# Fitting a minibinder to dTDP-4-dehydrorhamnose 3,5-epimerase

How does a small protein grip a surface made largely of loops and polar groups? This site on the bacterial enzyme dTDP-4-dehydrorhamnose 3,5-epimerase mixes charged side chains and exposed backbone with a few hydrophobic residues, and a binder must repay the cost of stripping water from any polar group it covers. All structures and outcomes here are computed predictions, untested by experiment.

Target sequence: MSIEVRELSFPGVYEITPQRFSDERGFFSETYNAQVKTQIGADFVWVQDNHSHTVRTGVLRGLHYQLPPRAQDKLVRVSHGRAFDVIADLRKQSPTFGRWLGIELSAQKWNQLFVPKGFAHGYLTLEPNTEVLYKVSDNYSPEHERTICFDDETLAIDWPLEGRQPVLSPKDQQASSLGDADLPDTWEK

Starting binder, 64 residues: MTAYEAIQRARRAGFKPRRRLDVPGHPDLYALELSAADGTRLLLFIRDGRAVYFWDGEELIELD

Computed backbone of the complex, before any changes:
């Protein structure tokens, strides 16, 4: 299999880079192969694929999570453009609780991020017309969805905003702080 | 005491986080600066998800 899998500094979080086979016509890539789950030790099933198109640079979505029993693993990639993708560890007993990790996902790098249950997720678009695609291990559930504010002072995420204000949805504008967030003791169903 | 528990105790005592301070050369360690409405400041030090000590401006107090 020609897929590179690299564990990042948070245990259980992986960067995944499929191979591209190129010629003068373009390229072919197996962007997902189920063998990836074996490589990362996962036993869940992907149940939904999502696709976003964001016209502007500087649009920030997140940080989002779903509560058990609707918690989600995610596999996130960018098919066009570039995004700064962020996860934050919400697992109360984790050695990395309250820390965040950011990675650039882009069409140029062709990389993907695996996000386990128990992490909040968001991203900032770094180019116009950025397309983010992701698989999730449980369906969207509005009743279980929660949002943590992008500028939470405990997380202290270093978004590459260069002094600008991000563009947020109304829901993301009304997010909780980490301290006020609805966090479960466990992320299992 | 987990970092989560320490943060919640500080919040119940009226302290809110103001910024995170990284410790150069120690990526497993960081401090949260917290303040109360009256201007009182604390530094809460966290290593590997556990609160290890805090500084109240006068004393460094080790935590379990």
């Amino acid at each position: 299999m020609s897929i590179e899998v690299r564990e990042l500094s948070f245990p259980g979080v992986y960067e995944i880079t499929p191979q591209r086979f190129s010629d003068e016509r373009g390229f072919f890539s197996e962007t997902y192969n189920a063998q990836v789950k074996t490589q990362i030790g996962a036993d869940f099933v992907w149940v939904q694929d999502n696709h976003s198109h964001t016209v502007r640079t500087g649009v920030l979505r997140g940080l989002h999570y779903q509560l058990p029993p609707r918690a989600q693993d995610k596999l996130v990639r960018v098919s066009h453009g570039r995004a700064f993708d962020v996860i934050a560890d919400l697992r109360k007993q984790s050695p990395t609780f309250g820390r965040w990790l950011g990675i650039e996902l882009s069409a140029q790098k062709w990389n993907q991020l695996f996000v386990p249950k128990g992490f909040a997720h968001g991203y900032l678009t770094l180019e116009p017309n950025t397309e983010v695609l992701y698989k999730v291990s449980d369906n969207y559930s509005p009743e279980h969805e929660r949002t943590i504010c992008f500028d939470d002072e405990t997380l202290a995420i270093d978004w590459p905003l260069e002094g600008r204000q991000p563009v947020l949805s109304p829901k993301d504008q009304q997010a909780s702080s980490l301290g006020d967030a609805d966090l479960p003791d466990t992320w299992e169903k | 005491m987990t970092a989560y528990e320490a943060i919640q105790r500080a919040r119940r005592a009226g302290f809110k986080p103001r910024r995170r301070l990284d410790v150069p050369g120690h990526p497993d360690l960081y401090a949260l600066e917290l303040s109360a409405a009256d201007g009182t400041r604390l530094l809460l030090f966290i290593r590997d998800g556990r609160a290890v000590y805090f500084w109240d401006g006068e004393e460094l107090i080790e935590l379990d």

At the start, the binder's first helix sets Y4 against target K92, F97 and L183, and R11 against target G179 and D180. From its strands, P17, Y30 and L32 meet target E153, R99 and T154, respectively. Throughout, residues numbered above 64 belong to the target. Each trial mutates the best binder so far, called the baseline, and is compared with it.

## Trial 1: Y4→W

Would Y4→W be considered an affinity-maturing change?

Result: Yes, it is predicted to mature affinity. On the first helix, tryptophan keeps tyrosine's partners, target K92, F97 and L183, while binder R11 gains packing against target D180. The larger ring probably covers this hydrophobic patch more fully. W4 joins the baseline.

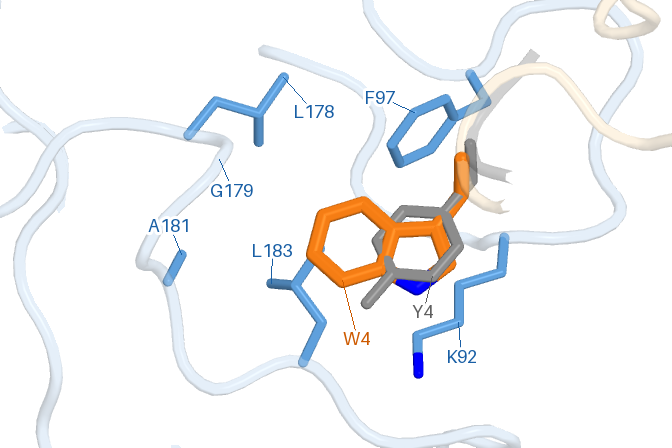
Y4→W, with the old side chain gray, the new one orange, and target K92, F97, L178, G179, A181 and L183 blue. In every panel, a dashed line is a polar contact in that particular model; the text counts only contacts that most of the models share.

## Trial 2: P17→T and D48→E

Is binding preserved, improved, or reduced following P17→T and D48→E?

Result: Greatly improved, in the prediction. In the first strand, P17 only grazes target E153 and T154, whereas threonine rests against both and hydrogen-bonds to T154. In a loop, D48 hardly reaches target S94 and P95, while the longer glutamate settles against P95. Either gain could matter, and both mutations are carried forward.

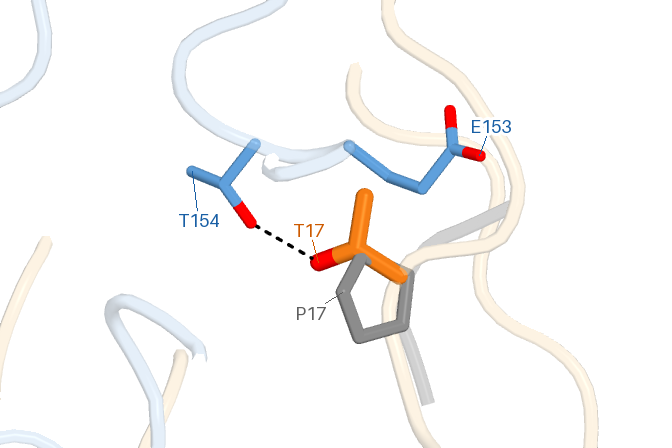
P17→T beside target E153 and T154.

## Trial 3: Y30→W and G49→V

What's the binding verdict on Y30→W with G49→V?

Result: Unfavorable, with much weaker predicted binding. In the baseline, Y30 on the second strand lies against target R99, and loop residue G49 forms a backbone-to-backbone hydrogen bond with target P95. The variant cannot be placed reliably. Tryptophan may be too bulky, or valine may resist a loop shape that glycine allows. Neither is kept.

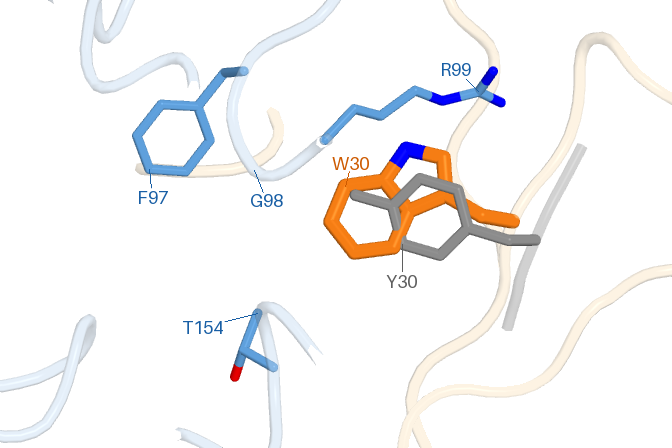
Y30→W near target F97, G98, R99 and T154.

## Trial 4: T2→K and L32→T

Is the effect of T2→K and L32→T on affinity positive, negative, or null?

Result: Strongly negative, as computed. T2, near the binder's N-terminus, skims target K92 and Q93, and L32 on the second strand presses against target T154. No trustworthy complex emerges for the variant. A shorter, polar residue at 32 could forfeit packing, but the lysine may also contribute. The baseline stands.

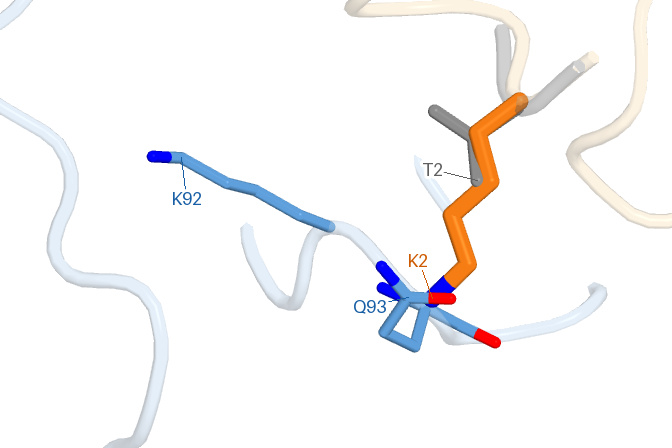
T2→K, overlaid on the baseline's pose, near target K92 and Q93.

## Trial 5: L32→Y

How would you describe the impact of L32→Y on binding?

Result: Most likely negative, with a large predicted loss. Leucine fits against target T154, but with tyrosine the binder's placement becomes uncertain. This isolates position 32 as sensitive and suggests that it needs a medium-sized aliphatic side chain, a reading that also fits the threonine variant. L32 stays.

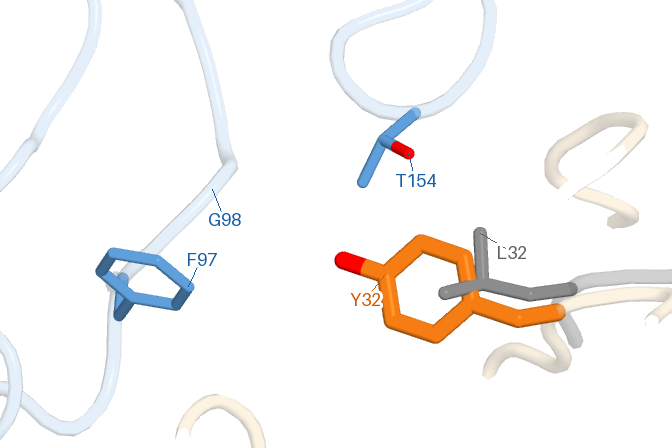
L32→Y beside target F97, G98 and T154.

## Trial 6: R18→K and E48→V

Would R18→K with E48→V mature affinity?

Result: No, the pair sharply erodes predicted affinity. In the first strand, lysine brushes target E153 just as arginine does, and valine at 48 retains glutamate's packing against target P95. The contacts do not explain the loss. Both mutations are dropped.

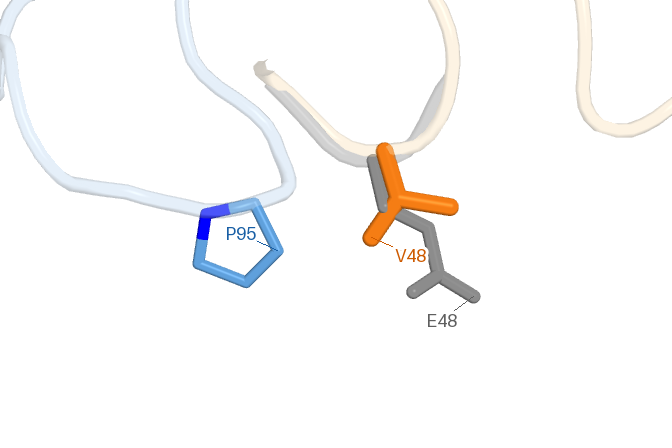
E48→V next to target P95.

## Trial 7: A3→H and E48→L

Is binding preserved, improved, or reduced after A3→H and E48→L?

Result: Much reduced, by prediction. In the baseline, A3 on the first helix tucks against target F97 and E48 against target P95. The variant has no dependable binding position. Histidine may crowd F97, and this is also another loss involving a hydrophobic residue at 48, though neither cause is isolated. The baseline is unchanged.

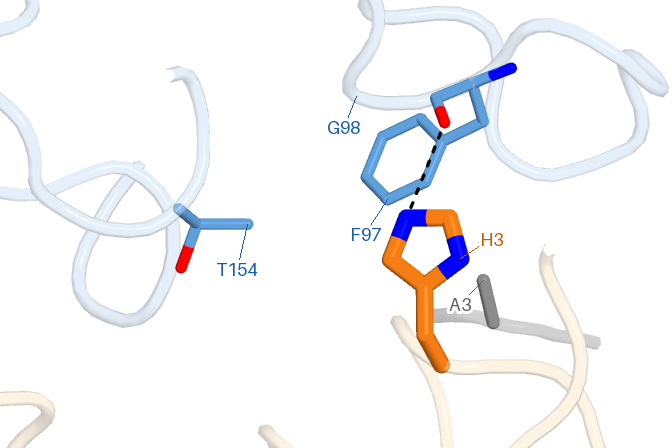
A3→H near target F97, G98 and T154.

## Trial 8: A3→V

What's the binding verdict on A3→V?

Result: Unfavorable, with weaker binding expected. Valine still meets target F97, but binder Y30 loses its packing against target R99, and binder G49 loses its hydrogen bond to target P95. Extra bulk at position 3 plausibly nudges the binder away from other partners, which would fit the histidine variant too. A3 remains.

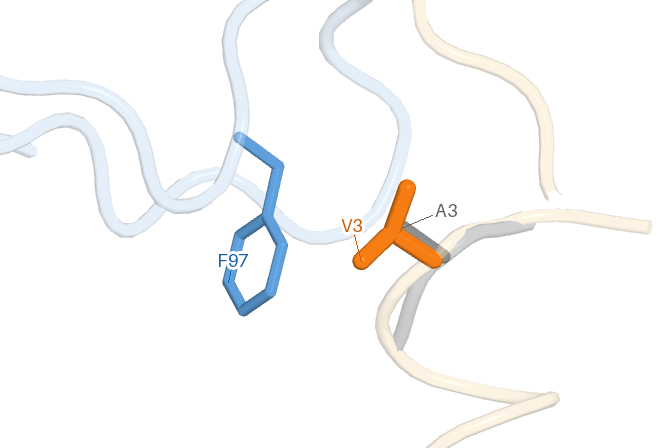
A3→V beside target F97.

## Trial 9: G49→H

Is the effect of G49→H on affinity positive, negative, or null?

Result: Negative, by a wide predicted margin. Histidine hydrogen-bonds to target Q93 and lies against Q93 and S94, but the backbone bond to target P95 disappears. Together with the valine variant, this suggests that glycine lets the loop adopt a shape that new side-chain contacts cannot make up for. G49 is retained.

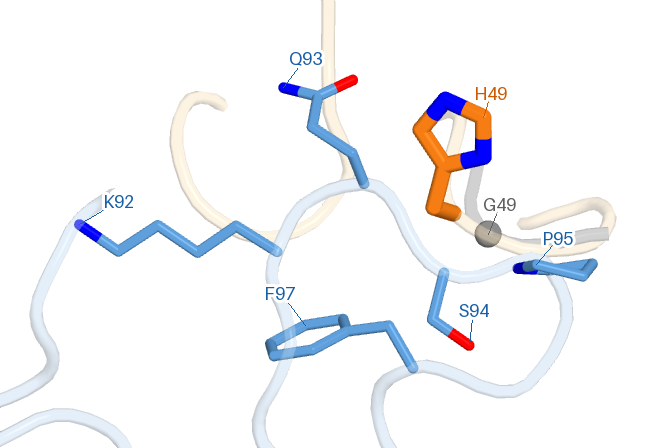
G49→H among target K92, Q93, S94, P95 and F97.

## Trial 10: R18→I and Y30→F

How would you describe the impact of R18→I and Y30→F on binding?

Result: Most likely negligible, as modelled. Isoleucine, like arginine, makes only glancing contact with target E153, and phenylalanine lies against target R99 as tyrosine does. Neither the charge at 18 nor the hydroxyl at 30 seems essential. That tolerance hints, without proof, that E48→V drives the loss in trial 6. With no clear gain, the baseline stands.

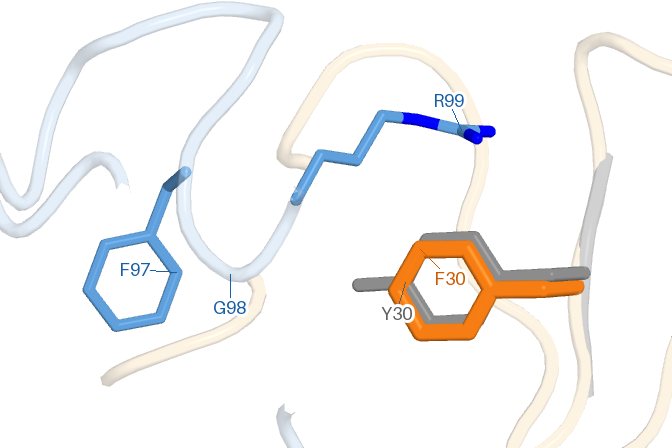
Y30→F beside target F97, G98 and R99.

## Trial 11: R20→W and P27→Y

Would R20→W and P27→Y count as affinity-maturing changes?

Result: No, computed affinity erodes severely. From the first strand, R20 hydrogen-bonds to the backbone of target G98, T154 and L155 and leans on A156, despite the like charge of target R99 nearby. Loop residue P27 only skims R99. The variant finds no convincing placement. Tryptophan cannot reproduce arginine's fan of hydrogen-bond donors, a plausible cause, although P27→Y may share the blame. Neither is kept.

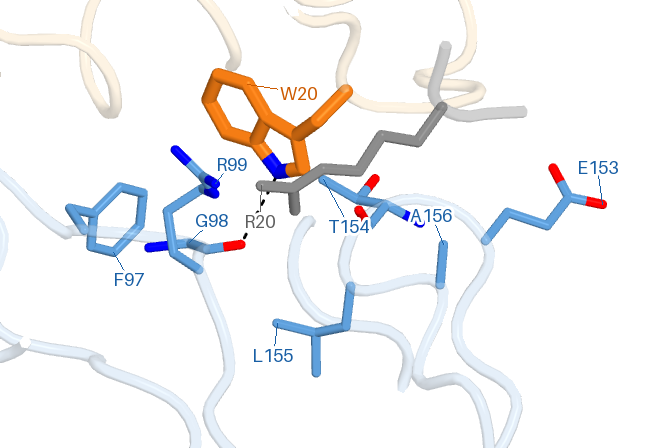
R20→W among target G98, R99, T154, L155 and A156.

## Trial 12: T2→E

Is binding preserved, improved, or reduced following T2→E?

Result: Greatly reduced, in the model. T2 has only marginal contact with target K92 and Q93, yet glutamate leaves the complex poorly defined, which those contacts do not explain. Variants with either charge here fare badly, so threonine may have a structural role, perhaps capping the first helix. T2 stays.

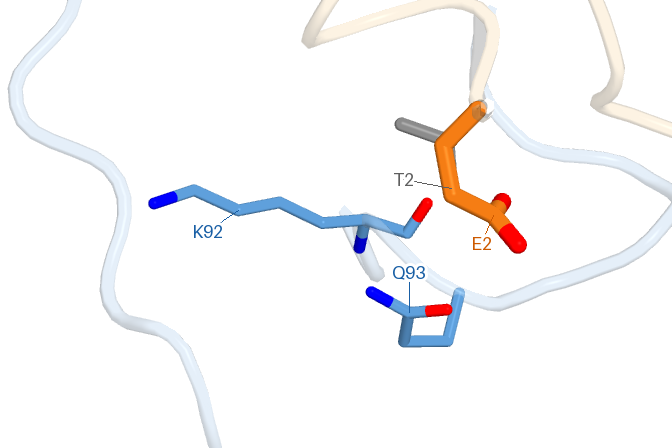
T2→E, overlaid on the baseline's pose, near target K92 and Q93.

## Trial 13: Q8→S and R20→W

What's the binding verdict on Q8→S with R20→W?

Result: Unfavorable, with far weaker binding predicted. In the baseline, Q8 on the first helix hydrogen-bonds to the backbone of target G179, and R20 to that of target G98, T154 and L155. The variant's position is too uncertain to assign contacts. Suspicion of R20→W grows, but serine may also be too short to reach G179. Both are discarded.

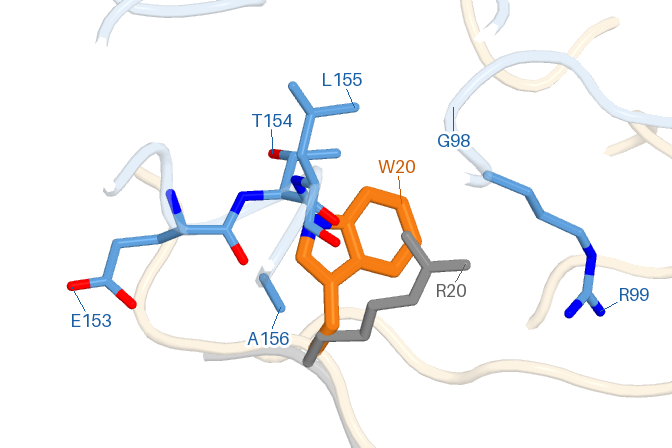
R20→W, overlaid on the baseline's pose, near target G98, R99, T154, L155 and A156.

## Trial 14: Q8→H and R11→Y

Is the effect of Q8→H and R11→Y on affinity positive, negative, or null?

Result: Positive, as predicted. Histidine preserves glutamine's hydrogen bond to the backbone of target G179. One helical turn along, tyrosine still packs against G179 but gives up arginine's hydrogen bond to it and the salt bridge with target D180. Binder A3 also loses its packing against target F97.

The contacts alone do not explain the gain. Rings may lie well over glycine, which has no side chain in the way, but neither mutation can be credited separately. Both enter the baseline.

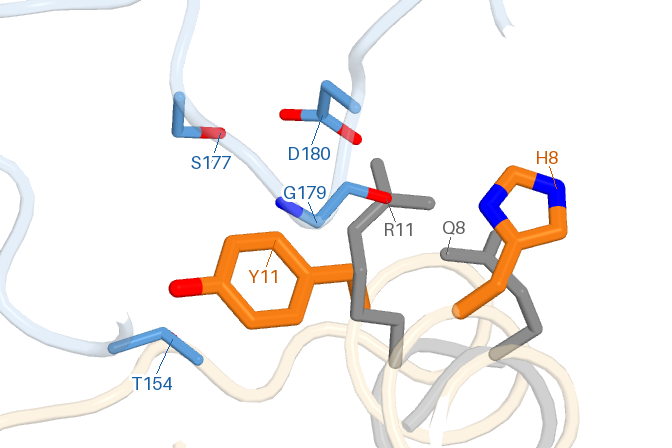
Q8→H and R11→Y near target T154, S177, G179 and D180.

## Trial 15: T17→L

How would you describe the impact of T17→L on binding?

Result: Most likely very negative, by prediction. Threonine nestles against target E153 and T154 and hydrogen-bonds to the latter, while the leucine variant cannot be positioned with confidence. Leucine is bulkier and, like the original proline, lacks a hydroxyl, so a small polar side chain seems to suit this spot. T17 remains.

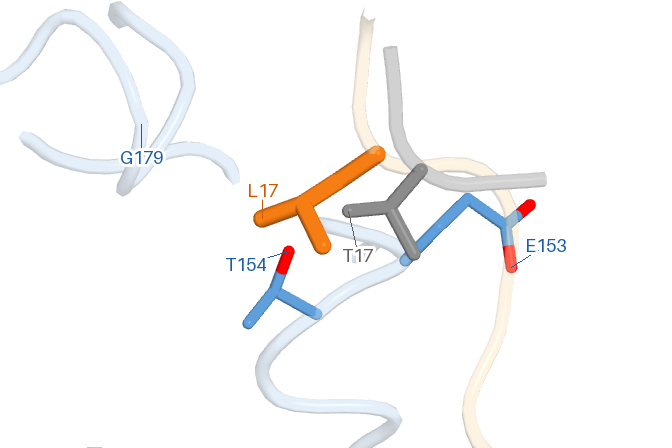
T17→L, overlaid on the baseline's pose, near target E153, T154 and G179.

## Trial 16: R18→A and R19→K

Would R18→A with R19→K mature affinity?

Result: No, expected affinity drops steeply. Both arginines sit in the first strand and scarcely reach target E153, yet the variant has no reliable bound arrangement. Such light contacts do not account for this. Alanine favors strands less than arginine or the tolerated isoleucine does, but R19→K could matter as well. The baseline holds.

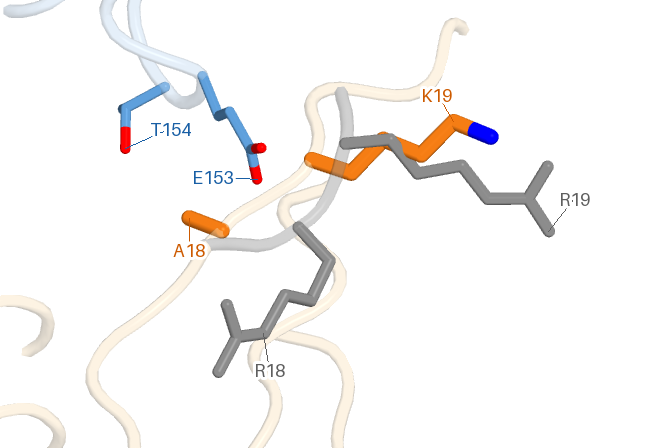
R18→A and R19→K near target E153 and T154.

## Trial 17: I7→P

Is binding preserved, improved, or reduced following I7→P?

Result: Heavily reduced, as computed. I7 lightly contacts target F97, T154 and G179, and with proline the binding position is unresolved. Proline lacks the backbone amide hydrogen that a helix relies on, so it probably distorts the segment carrying binder W4, H8 and Y11. I7 stays.

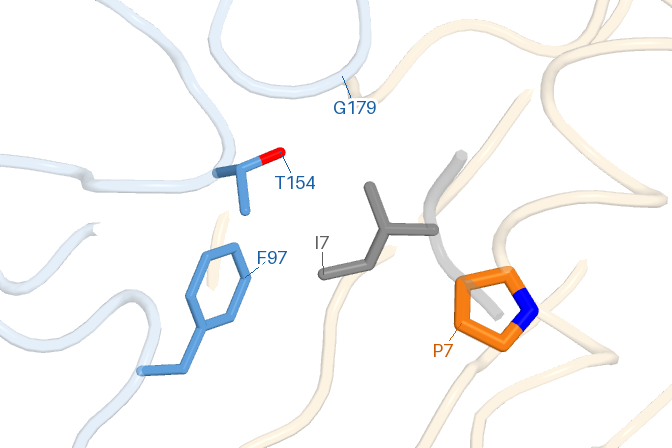
I7→P, overlaid on the baseline's pose, near target F97, T154 and G179.

## The final design

The best design is the baseline from trial 14, carrying Y4→W, Q8→H, R11→Y, P17→T and D48→E. It is predicted to bind far better than the start, and its interface is modelled with confidence.

Final sequence: MTAWEAIHRAYRAGFKTRRRLDVPGHPDLYALELSAADGTRLLLFIREGRAVYFWDGEELIELD

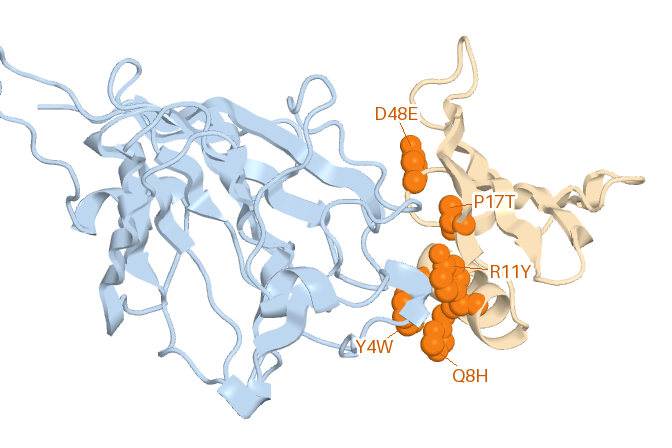
The whole final complex, with the target pale blue, the binder pale orange, and side chains that differ from the start as orange spheres.

## What this target wants from a binder

Along the binder's first helix, the predictions favor tryptophan at 4 against target K92, F97 and L183. They also favor histidine at 8 together with tyrosine at 11 over target G179, a pairing that does without the salt bridge to target D180.

From the strands, they favor a small hydroxyl-bearing residue at 17 and leucine at 32, both meeting target T154. Arginine at 20 supplies hydrogen bonds to the backbone of target G98 and T154, and a tyrosine or phenylalanine ring at 30 lies against target R99. In the loop facing target P95, they favor glutamate at 48 and glycine at 49. Most of the hydrogen bonds engage the target's backbone, so reach and geometry appear to matter more than pairing charges.

The predictions argue against extra bulk at binder positions 3, 17, 32 and 49, glutamate at 2, and proline within the helix. Tryptophan at 20 or 30 and hydrophobic residues at 48 also look unfavorable, though that evidence comes only from paired mutations. Even residues that hardly meet the target deserve care, since they may hold the main contacts in place.